# Recognizing a helical face of a receiver domain

A patch of exposed hydrocarbon bordered by charges poses a double problem: a binder must cover the nonpolar surface while leaving the charged groups either hydrated or paired. Here an antibody Fv meets such a site on a response regulator receiver domain-containing protein from Balneolaceae. Nothing below is measured; structures and outcomes alike are predictions.

Target sequence: MEVIMAKKIMLVEDDPLLAIVEEKLITKLGYKVVGKAQSGEEALRIISEIDPDIVIMDVQLAGDLDGIETTLQLHEKHQELPVIFLSGDDNAHVLHRAKQAGCIDFLLKPVSLGALSEPLEKAVKTLSSQTNFAA

Starting Fv: VH: EVQLVQSGAEVKKPGASVKVSCKASGYTFTSSRIHWVRQAPGQGLEWIGYISPRNGKTTYRRKFQGRVTMTADTSTSTVYMELSSLRSEDTAVYYCARFGLVPGWQLKAYWGQGTLVTVSS VL: DVQVTQSPSSLSASVGDRVTITCRSSQSIDSEDYISLLSWYLHKPGKAPQLLIYEASKRTSGVPDRFSGSGSGTDFTLTISSLQPEDFATYYCQQADIYRWTFGQGTKVEIK

In silico complex, binder last:
């Protein structure tokens, strides 16, 4: 359990009610939402400014980019930034695209507290491995 | 500016159907659900159900299951609510509504202007 | 399904009065495995409902400070600290989760 340092979460979700519910779940788990966006384009701008530790990324977003396309662009400059996908759809095509983009996990919306806990812990462990190689 | 603009008033006989439209503008149509709510004369607000325009999924209040059908047309940014087998107690003002977020990440509710449906013999 | 019950169903008040309306949910709106929003609306005849309070206590933009919400779990309160002429209306609490909306039956605030 990450108790001493709250990891900084970027939440990318275009459904207003889900965004509020998701932020409450993230906070209950001991993390801090430091940025929110409804589109991939907005997310890319905000992430470059706030340097979050983990991104929770809805696959389907407002704007021209979906969450998977957004993650591909994000990883061009932030190659090691952990991403957890949320999706309302788990068909094989969506799952394949998400896996190819590189993610910690893929969760079916709506998410529960229990479902979100383990992926976030995985993301934190990934960050710890990265800090061992700092230049 | 976010707007939800509904079709005009309808007068129907018992047993008929009515189809009310709600045209959305000023936001990404597929990004939020559209809910339908009605208010009969002298009564409170009553939730009917919602449709998600992104995938067409619906949830209806049990009372309306089997009588209500909601559809969405992304090419015109319009949702429709059809209520069948009309009765006099279905006389009401029908609203479409959605939540949205505004700068500062505050929740806001947007409502259509309402559509009066009158069911009389 | 969650039910919400308002009290009172109506009240008479004068400009300047403090008005309190309560809302009780049949189950907690926020628990370990369940999160929903408790909101308050103002509704006048011929107008669409207007959101005042969301998440039990947060005023949406443009809502005057005289409106406040409080409560948690199952018991919630809307307070109007000093009633104004434009505040005579019917007020609804609403519980909204990711699937369903549920409205209370309403509280009509009438001029005395």
């Amino acid at each position: 359990m990450e108790v001493i340092m709250a990891k900084k979460i970027m939440l990318v979700e275009d459904d207003p009610l889900l965004a509020i519910v998701e932020e409450k779940l993230i906070t209950k788990l001991g993390y801090k939402v430091v940025g929110k966006a409804q589109s991939g384009e907005e997310a890319l701008r905000i992430i470059s400014e706030i340097d979050p530790d983990i991104v929770i990324m809805d696959v389907q977003l407002a704007g021209d980019l979906d969450g998977i396309e957004t993650t591909l662009q994000l990883h061009e400059k932030h190659q090691e930034l952990p991403v957890i996908f949320l999706s309302g759809d788990d068909n094989a095509h969506v799952l394949h695209r998400a896996k190819q983009a590189g993610c910690i996990d893929f969760l079916l919306k709506p998410v529960s507290l229990g479902a979100l806990s383990e992926p976030l812990e995985k993301a934190v462990k990934t960050l710890s491995s990265q800090t061992n190689f700092a230049a | 500016e976010v707007q939800l603009v509904q079709s005009g008033a309808e007068v129907k006989k018992p047993g008929a159907s009515v189809k009310v439209s709600c045209k959305a503008s000023g936001y990404t149509f597929t990004s939020s659900r559209i809910h339908w709510v009605r208010q009969a004369p002298g009564q409170g607000l009553e939730w009917i159900g919602y449709i998600s325009p992104r995938n067409g999924k619906t949830t209806y209040r049990r009372k309306f299951q089997g009588r209500v059908t909601m559809t969405a047309d992304t090419s015109t940014s319009t949702v429709y609510m059809e209520l069948s087998s009309l009765r006099s107690e279905d006389t009401a003002v029908y609203y479409c509504a959605r939540f949205g977020l505004v700068p500062g990440w505050q929740l806001k509710a947007y409502w259509g202007q309402g559509t009066l449906v009158t069911v009389s013999s | 399904d969650v039910q919400v019950t308002q009290s009172p169903s109506s009240l008479s008040a004068s400009v300047g009065d403090r008005v309190t309306i309560t809302c009780r949910s049949s189950q907690s709106i926020d628990s370990e495995d369940y999160i929903s929003l408790l909101s308050w609306y103002l509704h006048k005849p011929g107008k669409a409902p207007q959101l005042l309070i969301y998440e039990a206590s947060k005023r949406t933009s443009g809502v005057p400070d005289r409106f406040s919400g409080s409560g948690s779990g199952t018991d919630f309160t809307l307070t109007i600290s000093s009633l104004q002429p434009e505040d005579f209306a019917t007020y609804y609490c609403q519980q909204a989760d990711i699937y369903r909306w549920t409205f209370g039956q309403g509280t009509k605030v009438e001029i005395k």

Numbering is sequential along each chain, and binder residues are labelled heavy or light. The target presents a helical patch of Pro16, Leu17, Leu18, Ile20 and Val21, flanked by Asp14 and Asp15 at one end and Lys24 and Lys28 at the other. Each candidate is made from the best design so far, the incumbent, and compared with it.

## The helical patch and its lysine border

The first candidate carries heavy F99I, replacing a CDR-H3 phenylalanine that only grazes target Pro16. Its predicted affinity, set against the incumbent, comes out far behind. Isoleucine grazes the same proline, while light Asp30 loses its salt bridge to target Lys24. The local contacts explain little, though the ring may support the loop's shape.

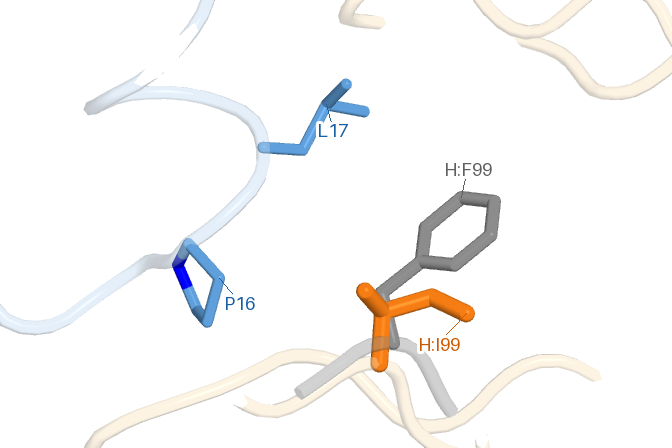
Heavy F99I beside target Pro16 and Leu17, with the old side chain gray, the new one orange and target residues blue. The close-ups each come from a single predicted structure, whose polar contacts are dashed; some don't hold up in repeat predictions, and the text doesn't count them.

Light I98G removes a CDR-L3 side chain resting on target Leu18 and Pro110. The modelled grip is about as tight as before. Glycine makes only glancing contact, but heavy Arg33, heavy Phe99 and light Leu37 gain packing on the helix, which may offset losses here and elsewhere.

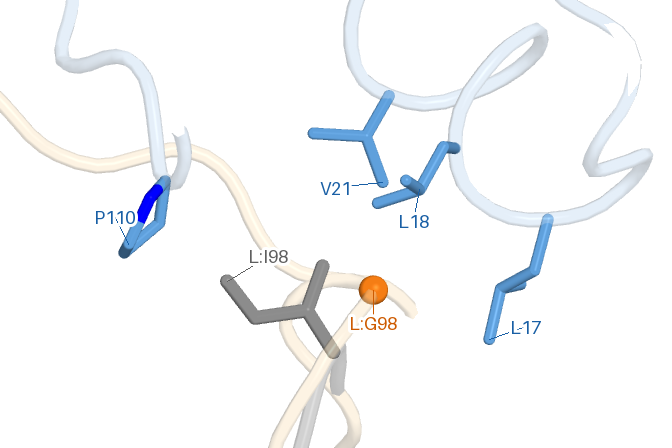
Light I98G with target Leu17, Leu18, Val21 and Pro110.

Heavy S32D places a carboxylate in CDR-H1, where serine skims target Pro16. Under this mutation, predicted affinity moves downward. Aspartate packs against the proline, but the salt bridge from light Asp30 to target Lys24 disappears. A negative charge may also be unwelcome near target Asp14 and Asp15.

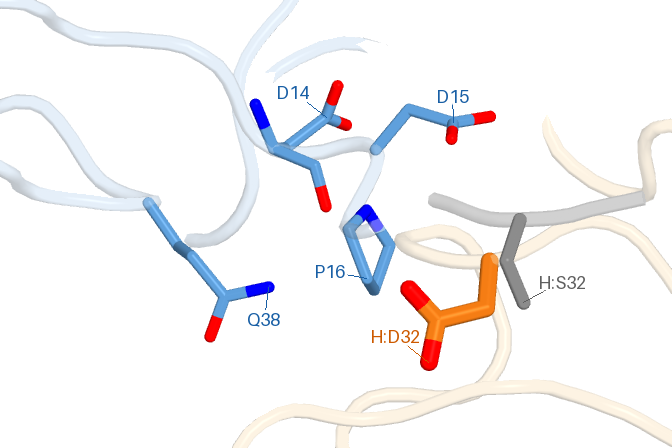
Heavy S32D with target Asp14, Asp15, Pro16 and Gln38.

Heavy L107N puts an amide in place of a CDR-H3 leucine lying against target Ile20. Computed affinity falls far behind the incumbent's. The complex cannot be modelled reliably, so the new contacts are unknown, but a polar group plausibly makes a poor partner for isoleucine.

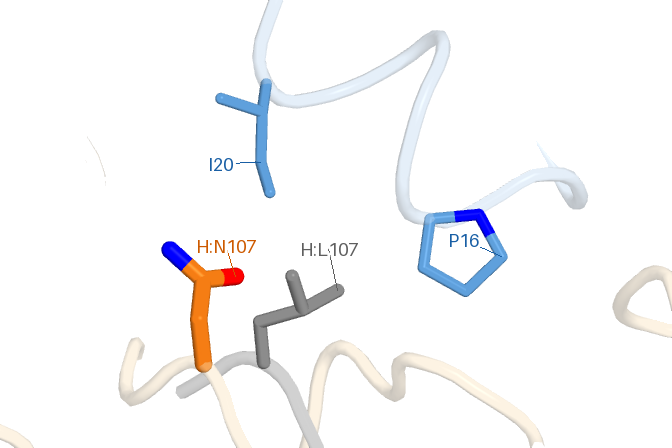
Heavy L107N with target Pro16 and Ile20.

The next candidate combines heavy F99V, at the ring grazing target Pro16, with light I35E, at a CDR-L1 isoleucine touching target Val21, Lys24, Leu25 and Lys28. Its grip is predicted to be much looser. No trustworthy binding geometry emerges. Both mutations remove nonpolar surface, and either could be responsible.

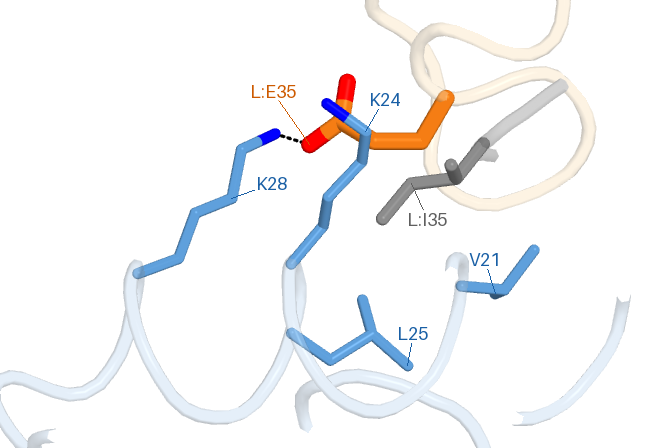
Light I35E with target Val21, Lys24, Leu25 and Lys28.

Light E55D shortens a CDR-L2 glutamate that touches target Ile20 and forms a salt bridge with target Lys24. Predicted affinity moves upward, and this candidate becomes the incumbent. Aspartate keeps the bridge and leaves target Ile20, which heavy Leu101 now contacts. Heavy Phe99 reaches target Leu17, and heavy Trp105 hydrogen-bonds to target Glu23, although light Ile35 loses its lysine contacts. The shorter acid may let CDR-H3 settle closer.

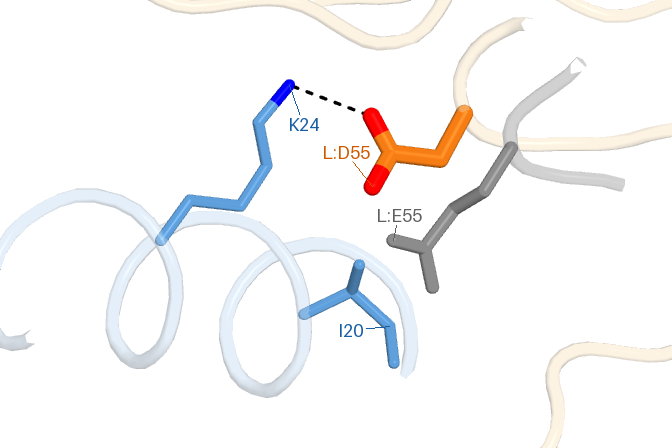
Light E55D with target Ile20 and Lys24.

Heavy L101G deletes the CDR-H3 side chain now spanning target Pro16, Ile20 and Gln38. Against the new incumbent, its computed affinity comes out far behind. Glycine merely brushes target Pro16 and Gln38, and the heavy Trp105 hydrogen bond is lost. An unfilled space and a more flexible loop are likely causes.

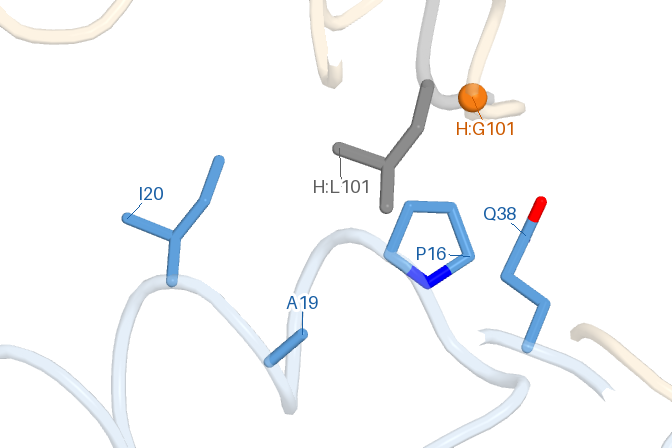
Heavy L101G with target Pro16, Ala19, Ile20 and Gln38.

## The loops around the helix

Light E32S and light D97S together remove two acids. The first, in CDR-L1, shares a backbone hydrogen bond with target Leu113; the second, in CDR-L3, scarcely reaches target Leu17. The expected grip is far looser than before. The Fv has no dependable placement, and the mutations cannot be judged separately. These side chains may maintain loop shape or charge balance.

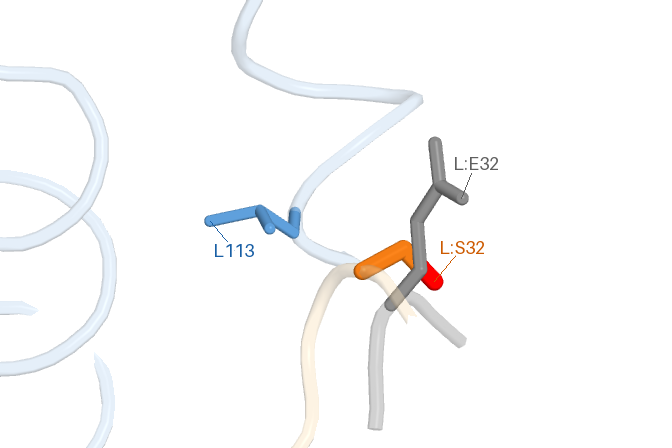
Light E32S near target Leu113, with the variant superposed on the earlier design's pose.

Heavy R54L replaces a CDR-H2 arginine that pairs with target Asp14 and both hydrogen-bonds to and lies against target Gln60. Predicted affinity hardly moves, and the incumbent stays. Leucine retains only the packing, and heavy Ser31 loses contact with target Asp14. The arginine's polar bonds may do little more than repay the cost of shedding water.

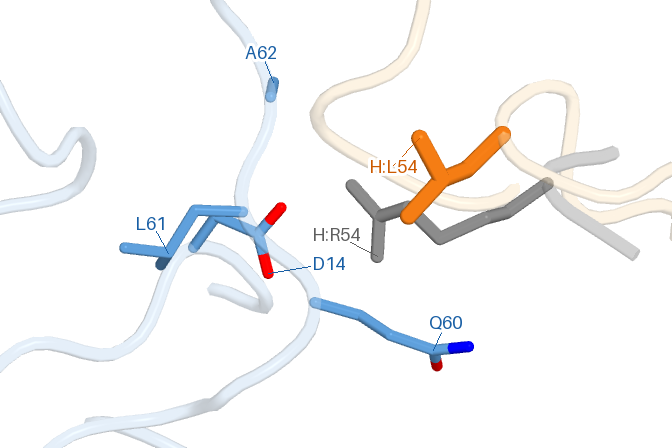
Heavy R54L with target Asp14, Gln60, Leu61 and Ala62.

Heavy R54Y exchanges the same partner of target Asp14 and Gln60 for an aromatic residue. Its modelled affinity comes out behind the incumbent's. Tyrosine also rests on target Gln60, but heavy Trp105 loses contacts with target Ala19, Glu23 and Gln38. Since leucine is tolerated, the ring's bulk is a likelier cause than the missing charge.

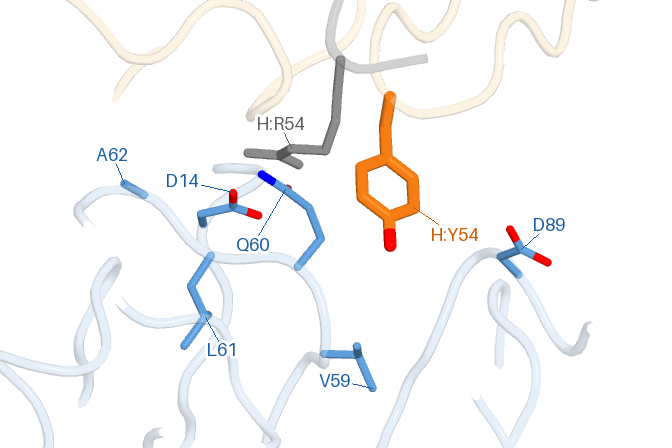
Heavy R54Y among target residues including Asp14, Gln60 and Asp89.

## The start of the helix and the neighboring proline loop

Light A96V and light Y99W enlarge two CDR-L3 residues, an alanine just reaching target Leu17 and a tyrosine lying on target Pro110. The predicted grip is tighter, and both mutations are carried forward. Valine packs against the leucine, while tryptophan keeps the proline contact. Hydrogen bonds form between heavy Ser31 and target Asp14, and between the backbones of light Asp33 and target Leu113. Losses include a salt bridge from heavy Arg33 to target Asp15. Fuller nonpolar packing probably helps, though this candidate cannot apportion the credit.

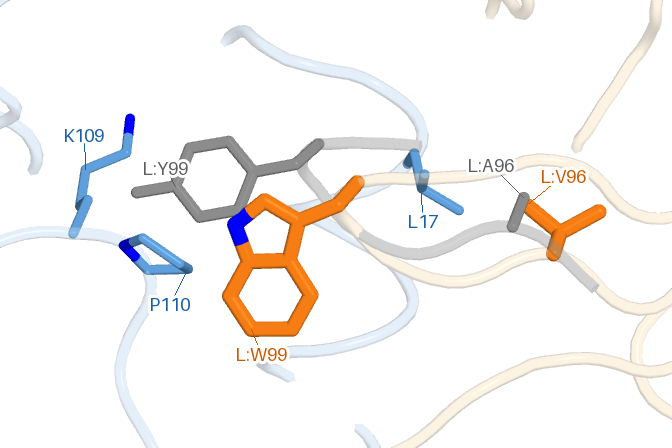
Light A96V and Y99W with target Leu17, Lys109 and Pro110.

Light V96I adds a carbon to the valine now touching target Leu17. Computed affinity stays about level, so valine is retained. Isoleucine meets the same leucine, with contacts traded elsewhere, which suggests that valine already covers the available surface.

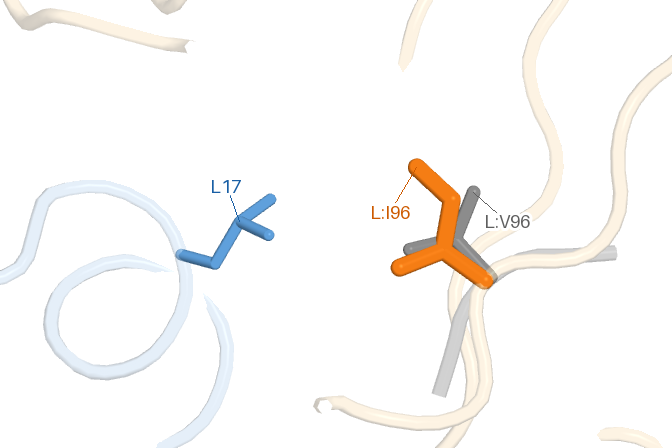
Light V96I with target Leu17.

Heavy F99I returns alongside light W99F. In the incumbent, the phenylalanine skims target Pro16 and Leu17, and the tryptophan covers target Pro110. Predicted affinity comes out far behind. Isoleucine packs against target Leu17 and the smaller ring keeps target Pro110, but heavy Ser31, Ser32 and Leu101 lose interactions. Given its earlier result alone, heavy F99I probably contributes.

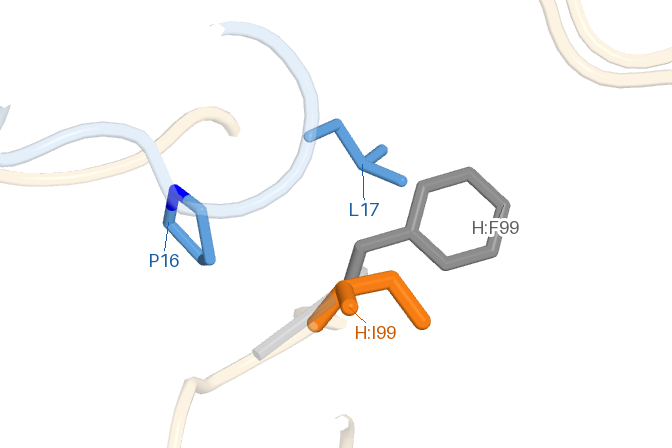
Heavy F99I with target Pro16 and Leu17.

Heavy R33Q neutralizes a CDR-H1 arginine now in only marginal contact with target Asp15. The modelled grip tightens, making this candidate the incumbent. Glutamine is just as marginal, while light Leu37 gains packing on target Val21. The contacts offer little explanation; a poorly paired charge may have been costly to desolvate.

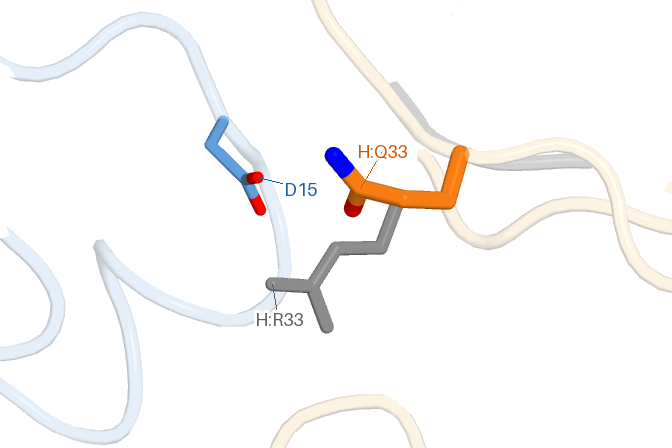
Heavy R33Q with target Asp15.

Heavy S31A and heavy L101V trim a serine hydrogen-bonded to target Asp14 and the leucine spanning target Pro16, Ile20 and Gln38. Under the pair, expected affinity moves downward. Alanine touches the aspartate without the hydrogen bond, and valine reaches only the proline. Either loss could account for the decline.

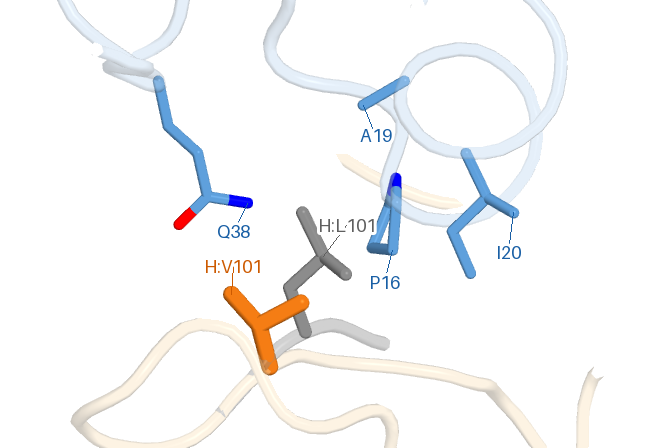
Heavy L101V with target Pro16, Ala19, Ile20 and Gln38.

Light W99F, now alone, shrinks a ring that in this incumbent touches target Leu18 and Pro110. Its predicted affinity comes out behind. Phenylalanine holds only the proline, and light Leu37 loses target Val21. The broader indole seems better able to link helix and loop.

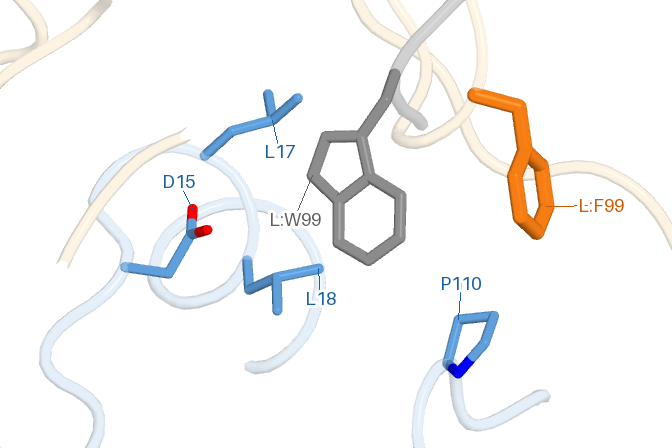
Light W99F with target Asp15, Leu17, Leu18 and Pro110.

Light Y34F removes the hydroxyl from a CDR-L1 tyrosine resting on target Ser112. The computed grip is essentially unchanged, and the incumbent stands. Phenylalanine touches target Val111 and Ser112, suggesting that the hydroxyl adds little.

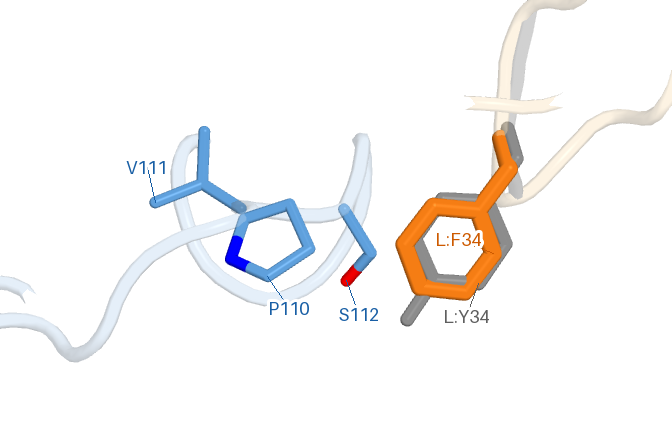
Light Y34F with target Pro110, Val111 and Ser112.

## The interface as a whole

The best design carries light E55D, A96V and Y99W together with heavy R33Q. It is predicted to bind far better than the starting Fv, and its interface is modelled with confidence.

Final Fv: VH: EVQLVQSGAEVKKPGASVKVSCKASGYTFTSSQIHWVRQAPGQGLEWIGYISPRNGKTTYRRKFQGRVTMTADTSTSTVYMELSSLRSEDTAVYYCARFGLVPGWQLKAYWGQGTLVTVSS VL: DVQVTQSPSSLSASVGDRVTITCRSSQSIDSEDYISLLSWYLHKPGKAPQLLIYDASKRTSGVPDRFSGSGSGTDFTLTISSLQPEDFATYYCQQVDIWRWTFGQGTKVEIK

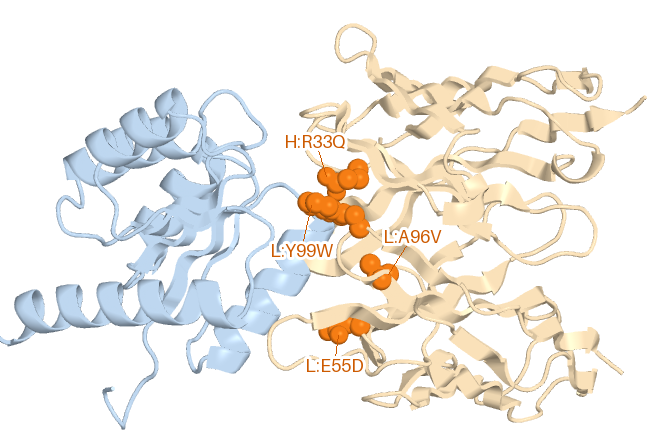
The whole final complex, with the target pale blue, the binder pale orange and side chains that differ from the start as orange spheres.

The predictions favor nonpolar cover for the target helix: leucines at heavy 101 and 107 around target Pro16 and Ile20, phenylalanine at heavy 99, and tryptophan at light 99 across target Leu18 and Pro110. Valine and isoleucine serve about equally at light 96. At the charged borders, they favor a short acid at light 55 opposite target Lys24, and glutamine over arginine at heavy 33.

They disfavor smaller or polar replacements for the CDR-H3 hydrophobic residues tested, aspartate at heavy 32, tyrosine at heavy 54, and removing the acids at light 32 and 97 together. A visible contact is an imperfect guide to importance: the heavy Arg54 salt bridge and the light Ile98 side chain can each go at little predicted cost, whereas replacing the lightly touching heavy Phe99 with isoleucine carries a large one.